The starting design was a helical minibinder of 93 residues, modelled lying across the strands of its target, GrlR, a negative regulator of type III secretion. All structures and effects on binding described here were inferred by computation, not observed in an experiment.

Target sequence: MKNGLYSLHVDLLDGRSGKGSGVALFRDGKILGGDAYLYYVGSYVVSGDSFKGEVTVTQHTPSPDANPLFGGQKEPVGVGVTGTSDGKSAVMTGTALVGKSSQLFRATLRWLAPAD

Starting design: SLTPAELLALAGKEYEENGDLEKAVDYFRDIAFAIDLGEAEETKKKIIKFGKVLAKHNEIEVLKSVIAVLIFVGGPEAIATVDELTERYQALQ

Here is the predicted structure of the unmutated complex.
């Protein structure tokens, strides 16, 4: 996972319709990102081609509809991700932890710009 | 609060001694909230191994719980397992 600004495209895996897109900065073990309604703050570690991240996702702007990832959740949500990267793109599987439940998603990332 | 190793031991005890899949999965699921980026490699390997045991029951809610825990474990073995179990989860929906 090289330092950079990435596009982010998210698909839910639990049978509900919903997609999300945004941008995320991966830089020196820190994740910063957002979309029209949510922002993301977290950290990651890299081991070879694999990475693991923990991210808090928080609403900055009320959505006209329910949040696709969290079904209208307004409180910050803990998110775990793990995946692989080839330096230009990444694929990850993630889970959003809501109470004792979880919501599974798949995401693709493509490198857009340097962050150094 | 309980560490990932303590939660794993409780999950294993419910599974092996009491035959209680639901309680075993409950303790195992809680590992997702307790584990952090600094968790010992030996403990991570044991979590993945037990997750595979639970996943053999091939039940939708068990698969979802195991996948969620293994995402927080991370690394090549966990990723490979997550990818396999995610395909099974989607096929059962």
């Amino acid at each position: 996972m090289k330092n950079g600004l990435y596009s982010l495209h998210v698909d839910l895996l639990d049978g509900r319709s919903g997609k999300g897109s945004g941008v995320a900065l991966f830089r020196d073990g820190k994740i910063l990102g957002g979309d029209a309604y949510l922002y993301y703050v977290g950290s990651y570690v890299v081991s070879g081609d694999s990475f693991k991240g923990e991210v808090t996702v928080t609403q900055h702007t009320p959505s006209p509809d329910a949040n696709p990832l969290f079904g209208g959740q307004k409180e910050p949500v803990g998110v775990g991700v793990t995946g692989t990267s080839d330096g230009k793109s990444a694929v990850m599987t993630g889970t959003a932890l809501v109470g004792k439940s979880s919501q599974l998603f798949r995401a693709t990332l493509r490198w857009l710009a340097p962050a150094d | 609060s309980l560490t990932p190793a303590e939660l794993l031991a409780l999950a294993g005890k419910e599974y092996e001694e009491n035959g209680d899949l639901e309680k075993a999965v409950d303790y195992f699921r809680d590992i997702a909230f307790a584990i952090d980026l600094g968790e010992a490699e030996e403990t991570k390997k044991k979590i993945i191994k037990f997750g595979k045991v639970l996943a053999k029951h091939n039940e939708i809610e068990v698969l979802k719980s195991v996948i969620a825990v293994l995402i927080f474990v991370g690394g090549p073995e966990a990723i490979a397992t997550v990818d396999e179990l995610t395909e099974r989860y989607q096929a059962l929906q």

The binder's fourth helix formed the middle of the interface. Its Ile71 lay over target Gly80, Gly94 and their neighbours, while its Phe72 rested against target Glu54, Val79, Gly80, Thr95 and Leu97. On one side, Phe33 of the binder's second helix met target Leu97. On the other, the fifth helix placed Ile79 by target Thr82 and Tyr89 by target Asp14 and Leu104. Each round applied its replacements to the running best, initially this design.

## Round 1: R29F and F33R

The replacements R29F and F33R, both in the second helix, came out ahead of the starting design in the prediction. Binder Arg29 had only grazed target Lys100, whereas Phe29 lay against Leu97, Lys100, Ser101 and Ser102. Binder Arg33 kept the old ring's contact with target Leu97 and added a hydrogen bond to the backbone of Gly99. The exchange plausibly put a ring where it could cover more surface and a donor near a backbone oxygen, though neither replacement was tested alone. Both were carried forward.

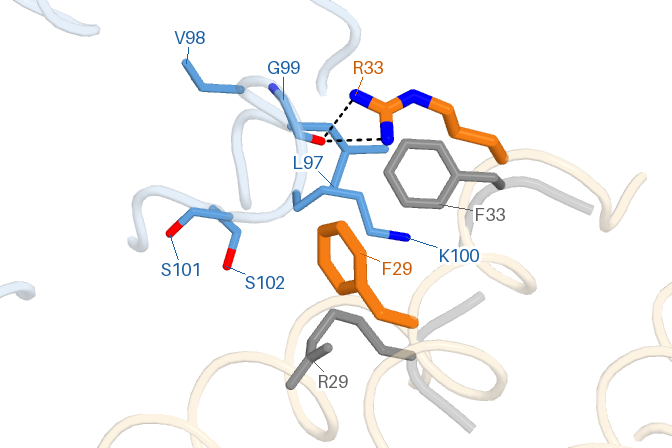
R29F and F33R, with old side chains in gray, new ones in orange and target residues Leu97 through Ser102 in blue. Here and below, any dashes link polar atoms that lie close in one sampled model; the text follows the consensus of the predictions, so the two can differ.

## Round 2: L37N and I67Y

With L37N in a loop and I67Y in the fourth helix, the design came out behind the running best in the prediction. Binder Leu37 had rested on target Val45, a nonpolar contact that Asn37 lost. Tyr67 retained the isoleucine's contact with target Leu104, reached Gly94 and Thr95, and hydrogen-bonded to Thr93. However, binder Ile71 and Val82 lost target Thr93, and binder Phe72 lost target Thr95, suggesting that the larger ring crowded its neighbours.

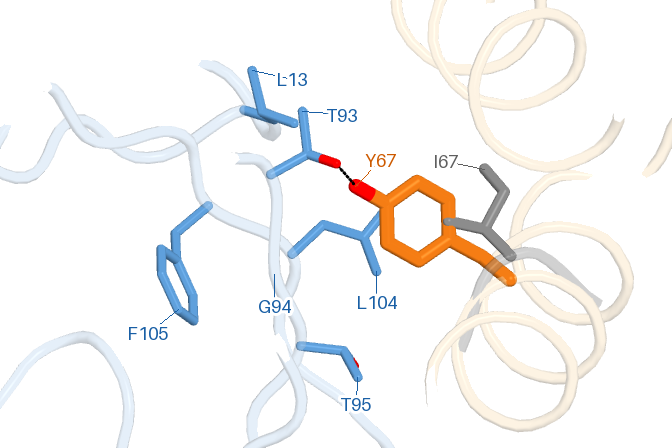
I67Y beside target Thr93, Gly94, Thr95 and Leu104.

## Round 3: K64E and V73N

The fourth-helix pair K64E and V73N came out about level in the prediction and was not kept. Binder Lys64 had touched target Leu104 and hydrogen-bonded to the backbone of Ser102, while Glu64 merely brushed that serine. Binder Val73 had hardly reached target Lys52, and Asn73 found no lasting partner. Neither original side chain seemed essential, although new contacts from binder Tyr89 and Gln90 to target Leu13 may have offset a loss.

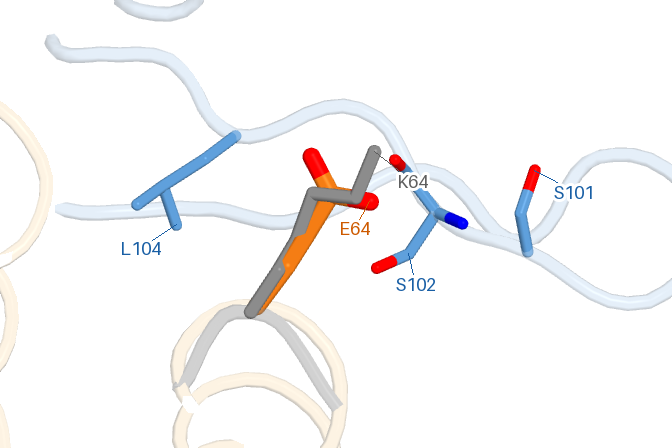
K64E near target Ser101, Ser102 and Leu104.

## Round 4: R33F and F72H

Combining R33F with F72H gave a design that came out far behind in the prediction. Binder Phe33 still met target Leu97 but could not supply arginine's hydrogen bond to Gly99. Binder His72 preserved the backbone hydrogen bond to target Lys52 and the contacts with Gly80 and Leu97, yet lost Glu54, Val79 and Thr95. A smaller, more polar ring probably covered these strands less well, though the change at position 33 may have shared the cost.

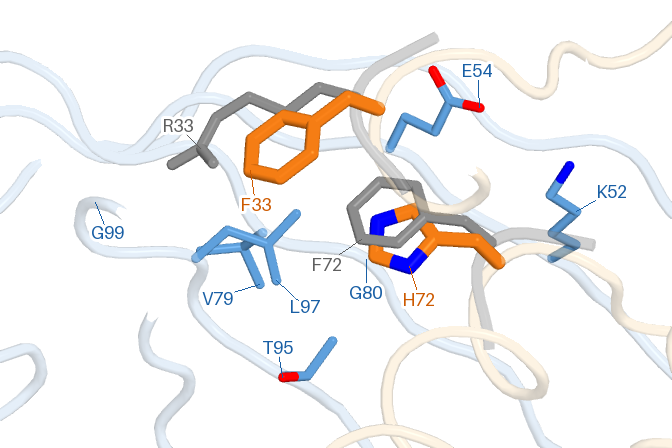
F72H and R33F with target Lys52, Glu54, Val79, Thr95, Leu97 and Gly99.

## Round 5: F29R and F72H

F29R together with F72H came out far behind the running best in the prediction. Binder Arg29 made no stable contact where the ring had covered target Leu97 and Lys100 through Ser102, and binder Arg33 lost its bond to target Gly99. His72 retained only its backbone hydrogen bond to target Lys52. That bond survived in both histidine designs, so it appeared insufficient without the surrounding side-chain packing.

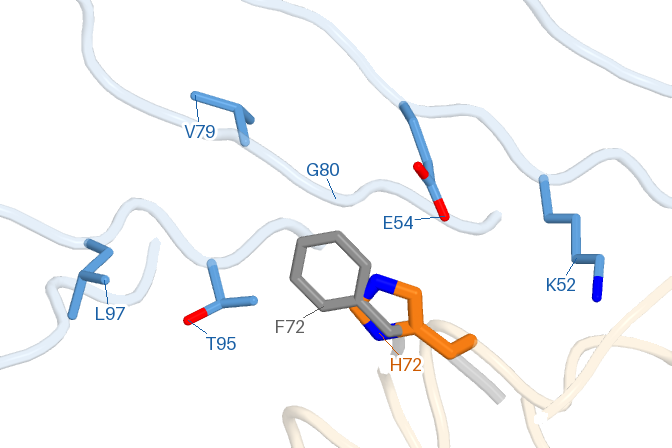
F72H facing target Lys52, Glu54, Val79, Gly80, Thr95 and Leu97.

## Round 6: A68S and I79F

A68S in the fourth helix and I79F in the fifth came out ahead in the prediction. Binder Ser68 kept alanine's contact with target Thr95 and added hydrogen bonds to Thr95 and Ser102. Serine adds a hydroxyl with little bulk, which may suit a snug site among polar side chains. Binder Ile79 had touched only target Thr82 in the running best, whereas Phe79 extended across Gly83 and Thr84 too. Either replacement could have supplied the gain, and both joined the running best.

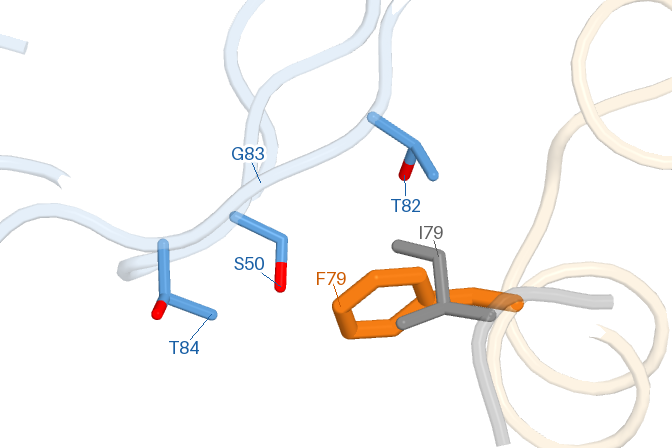
I79F beside target Ser50, Thr82, Gly83 and Thr84.

## Round 7: R33Y and I67Y

In the prediction, R33Y with I67Y came out behind the updated running best. Binder Tyr33 preserved arginine's contact with target Leu97 and its bond to the Gly99 backbone. Tyr67 added hydrogen bonds to target Thr93 and the Gly94 backbone, but binder Ile71 lost that glycine and binder Phe79 lost target Gly83. As in round 2, tyrosine at position 67 seemed to gain its contacts at the expense of nearby packing.

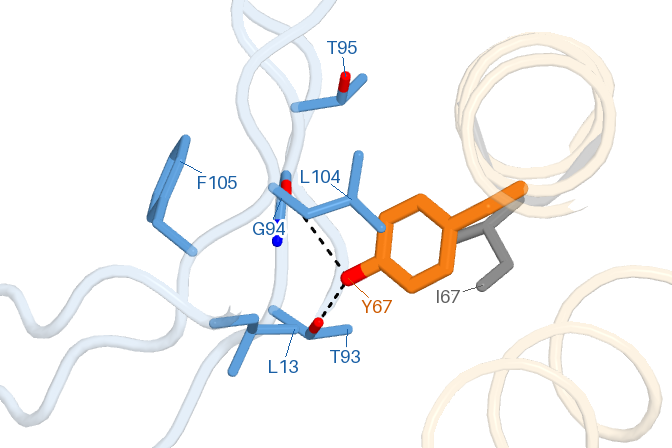
I67Y among target Leu13, Thr93, Gly94, Thr95 and Leu104.

## Round 8: I71V and V73Q

The design carrying I71V and V73Q came out behind in the prediction. Binder Val71 still touched target Gly80, Val81 and Thr95 but no longer reached Thr93 or Gly94, and binder Phe79 lost target Gly83 and Thr84. Gln73, like the valine before it, only skimmed target Lys52. Glycines leave shallow hollows on a sheet, and isoleucine's extra carbon may have filled this one better.

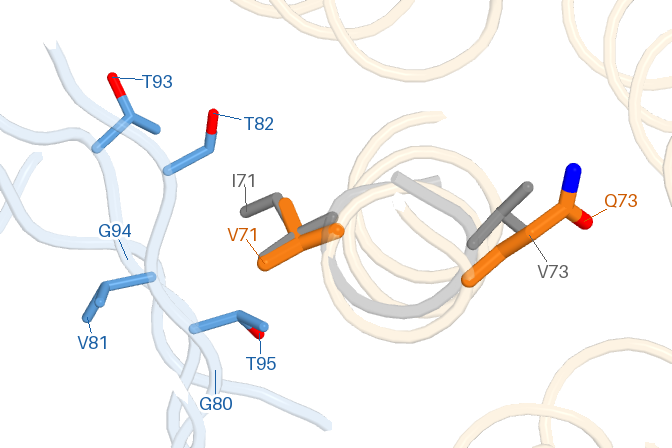
I71V and V73Q with target Gly80 through Thr82 and Thr93 through Thr95.

## Round 9: R33K and F79Q

R33K and F79Q came out roughly even with the running best in the prediction, so it stayed unchanged. Binder Lys33 maintained the hydrogen bond to the target's Gly99 backbone while losing Leu97. Binder Gln79 exchanged the ring's packing for hydrogen bonds to target Ser50 and the Gly83 backbone. This hydroxyl-rich patch apparently accepted polar bonding in place of aromatic cover.

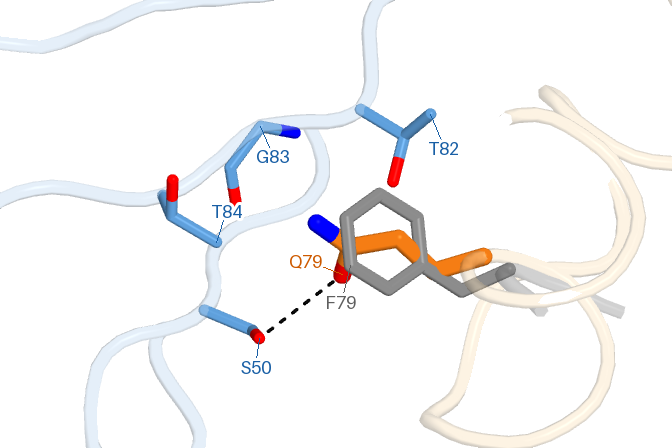
F79Q near target Ser50, Thr82, Gly83 and Thr84.

## Round 10: I71V and F72V

Placing valines side by side through I71V and F72V gave a design that came out behind in the prediction. This time binder Val71 kept all of isoleucine's partners and added target Thr82. Binder Val72 held the backbone bond to target Lys52 but lost all the ring's packing, from Glu54 to Leu97. A short, branched side chain probably could not span that surface, and valine is also less comfortable in a helix.

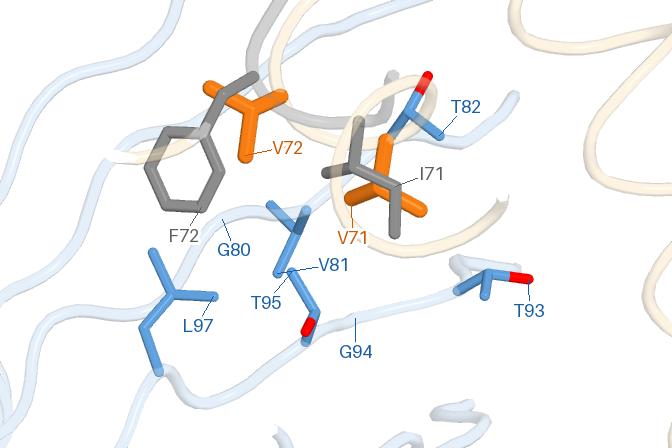
I71V and F72V over target Gly80, Val81, Gly94, Thr95 and Leu97.

## Round 11: F29L and I67E

The pair F29L and I67E came out behind the running best in the prediction. Binder Leu29 touched only target Ser101, giving up Leu97, Lys100 and Ser102, which suggested that nonpolar character alone did not replace a broad ring. Binder Glu67 still met target Leu104, but it set a charge against a nonpolar side chain, another possible cost.

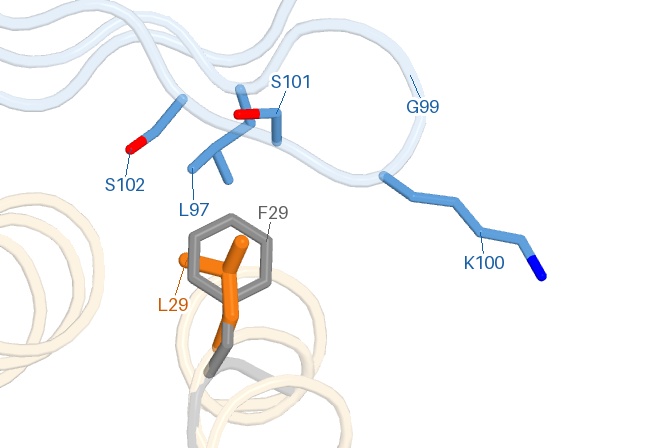
F29L beside target Leu97, Lys100, Ser101 and Ser102.

## Round 12: F29W and D30N

With F29W and D30N, the design came out about level in the prediction, and neither was retained. Binder Trp29 covered target Leu97, Lys100 and Ser101 much as phenylalanine had, and hydrogen-bonded to Ser102. Binder Asn30 lost the salt bridge from Asp30 to target Lys100. Either that charge pair contributed little, as is common for exposed ones, or the tryptophan compensated.

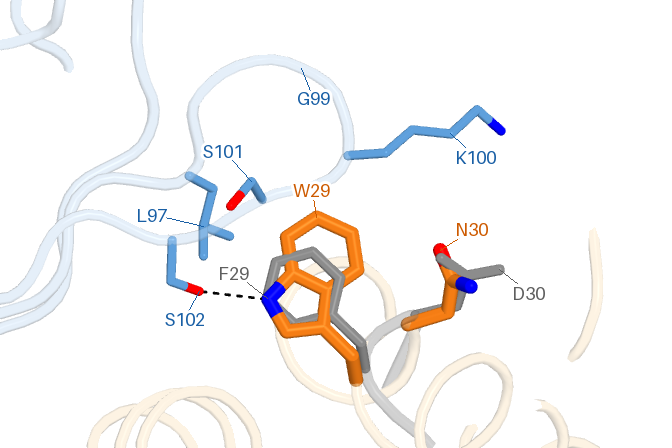
F29W and D30N near target Leu97 and Gly99 through Ser102.

## Round 13: F29Q and Y89V

F29Q in the second helix and Y89V in the fifth came out far behind in the prediction. The binder could not be placed reliably on the target, so there were no new contacts to interpret. Previously, its Phe29 had covered the target's Leu97 region, and its Tyr89 had met target Leu13, Asp14 and Leu104. Removing both rings may have loosened both flanks at once.

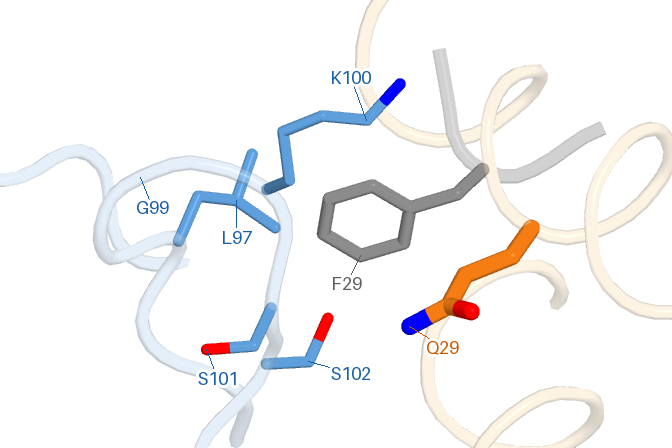
F29Q with target Leu97, Lys100, Ser101 and Ser102.

## Round 14: A32I and F79L

A32I paired with F79L came out on a par with the running best in the prediction and was set aside. Binder Ile32 touched target Leu97 as alanine had, while binder Leu79 kept target Thr82 and Gly83 but not Thr84. Binder Phe29 lost target Leu97, Lys100 and Ser101, perhaps displaced by the bulkier Ile32. The contacts did not explain why this cost so little.

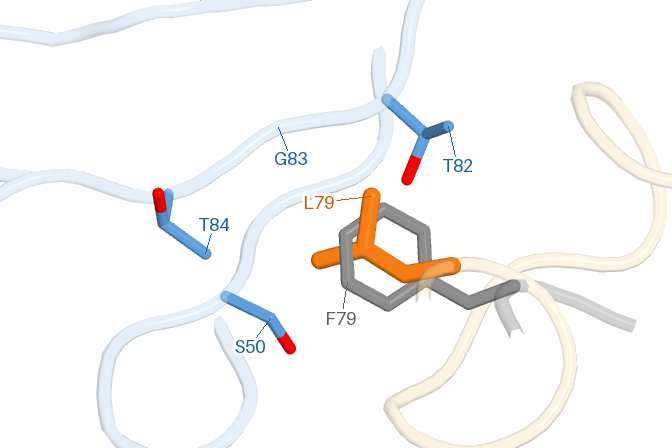
F79L next to target Thr82, Gly83 and Thr84.

## Round 15: K64L and Y89W

In the prediction, the replacements K64L and Y89W came out behind. Binder Leu64 stayed against target Leu104 but lost lysine's contact and hydrogen bond with Ser102. Trp89 kept tyrosine's partners, while binder Gln93 lost target Asp14. Because round 3 had shed the same hydrogen bond without a clear penalty, a poorer fit of the larger ring was plausible, but the contacts left the cause unsettled.

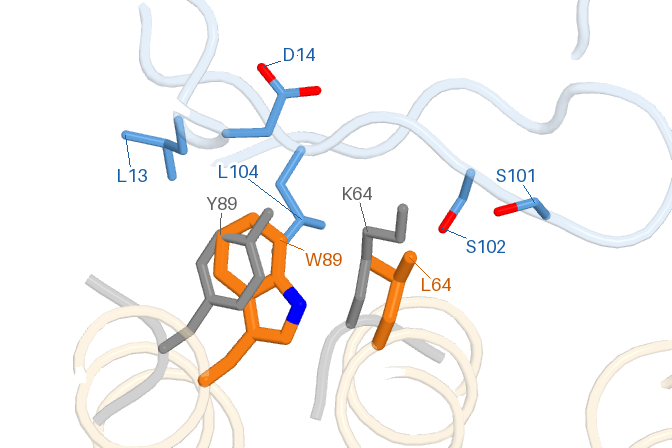
Y89W and K64L with target Leu13, Asp14, Ser102 and Leu104.

## Round 16: D26V and Q90M

D26V in the second helix and Q90M in the fifth came out about even in the prediction, leaving the running best in place. Binder Asp26 had scarcely reached target Lys100, and Val26 had no consistent partner. Binder Met90 settled against target Leu13, which glutamine had only brushed. Both positions lay at the rim, where a little extra nonpolar contact seemed to matter little.

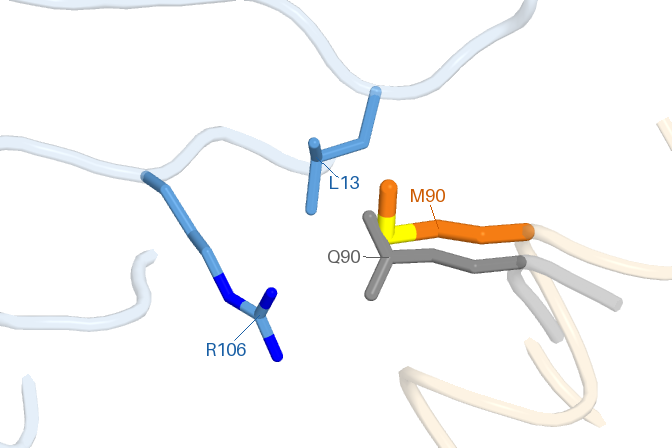
Q90M near target Leu13 and Arg106.

## Round 17: F29Y and F79T

The design with F29Y and F79T came out essentially level in the prediction and was not adopted. Binder Tyr29 preserved most of phenylalanine's packing and added hydrogen bonds to the backbone of target Gly99 and Ser101. Binder Thr79 traded the ring's contacts for a hydrogen bond to target Thr82. This fitted a preference for an aromatic ring at position 29 and broad tolerance at 79.

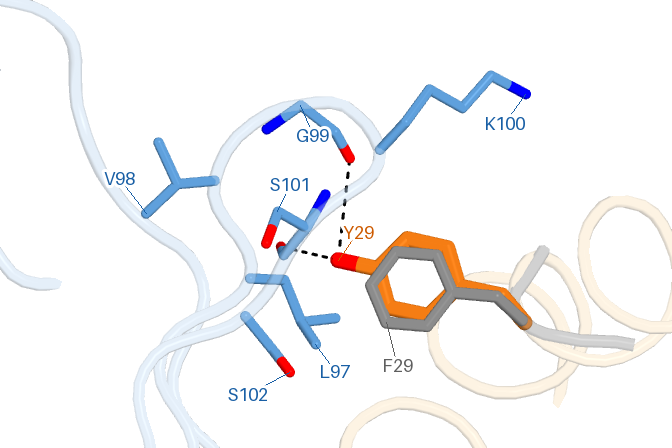
F29Y alongside target Leu97 through Ser102.

## The resulting design

The best design overall was that of round 6, carrying R29F, F33R, A68S and I79F. It came out far ahead of the starting design in the prediction, with a confidently modelled interface.

Final sequence: SLTPAELLALAGKEYEENGDLEKAVDYFFDIARAIDLGEAEETKKKIIKFGKVLAKHNEIEVLKSVISVLIFVGGPEAFATVDELTERYQALQ

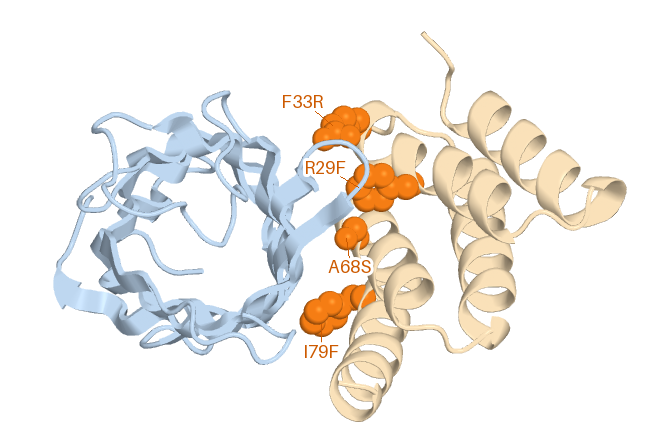
The whole final complex, with the target in pale blue, the binder in pale orange and side chains differing from the start as orange spheres.

Because replacements came in pairs, preferences at single positions remained inferences. The predictions favored a nonpolar centre on the binder, with Ile71 and Phe72 covering the strands around target Gly80 and Gly94, and Ile67 against target Leu104. On the flanks, they favored Tyr89 by target Leu13 and Asp14, and phenylalanine, tyrosine or tryptophan at binder position 29 by target Leu97 and Lys100.

The favored polar groups were arginine or lysine at binder position 33, bonding to the target's Gly99 backbone, and a small hydroxyl at 68, bonding to target Thr95 and Ser102. Binder position 79 accepted either packing or hydrogen-bonding side chains. The predictions disfavored designs that shrank the side chains at 71 or 72, removed the ring at 29, put tyrosine or glutamate at 67, or replaced Tyr89 with valine or tryptophan. Added hydrogen bonds were favored only where the central packing stayed intact.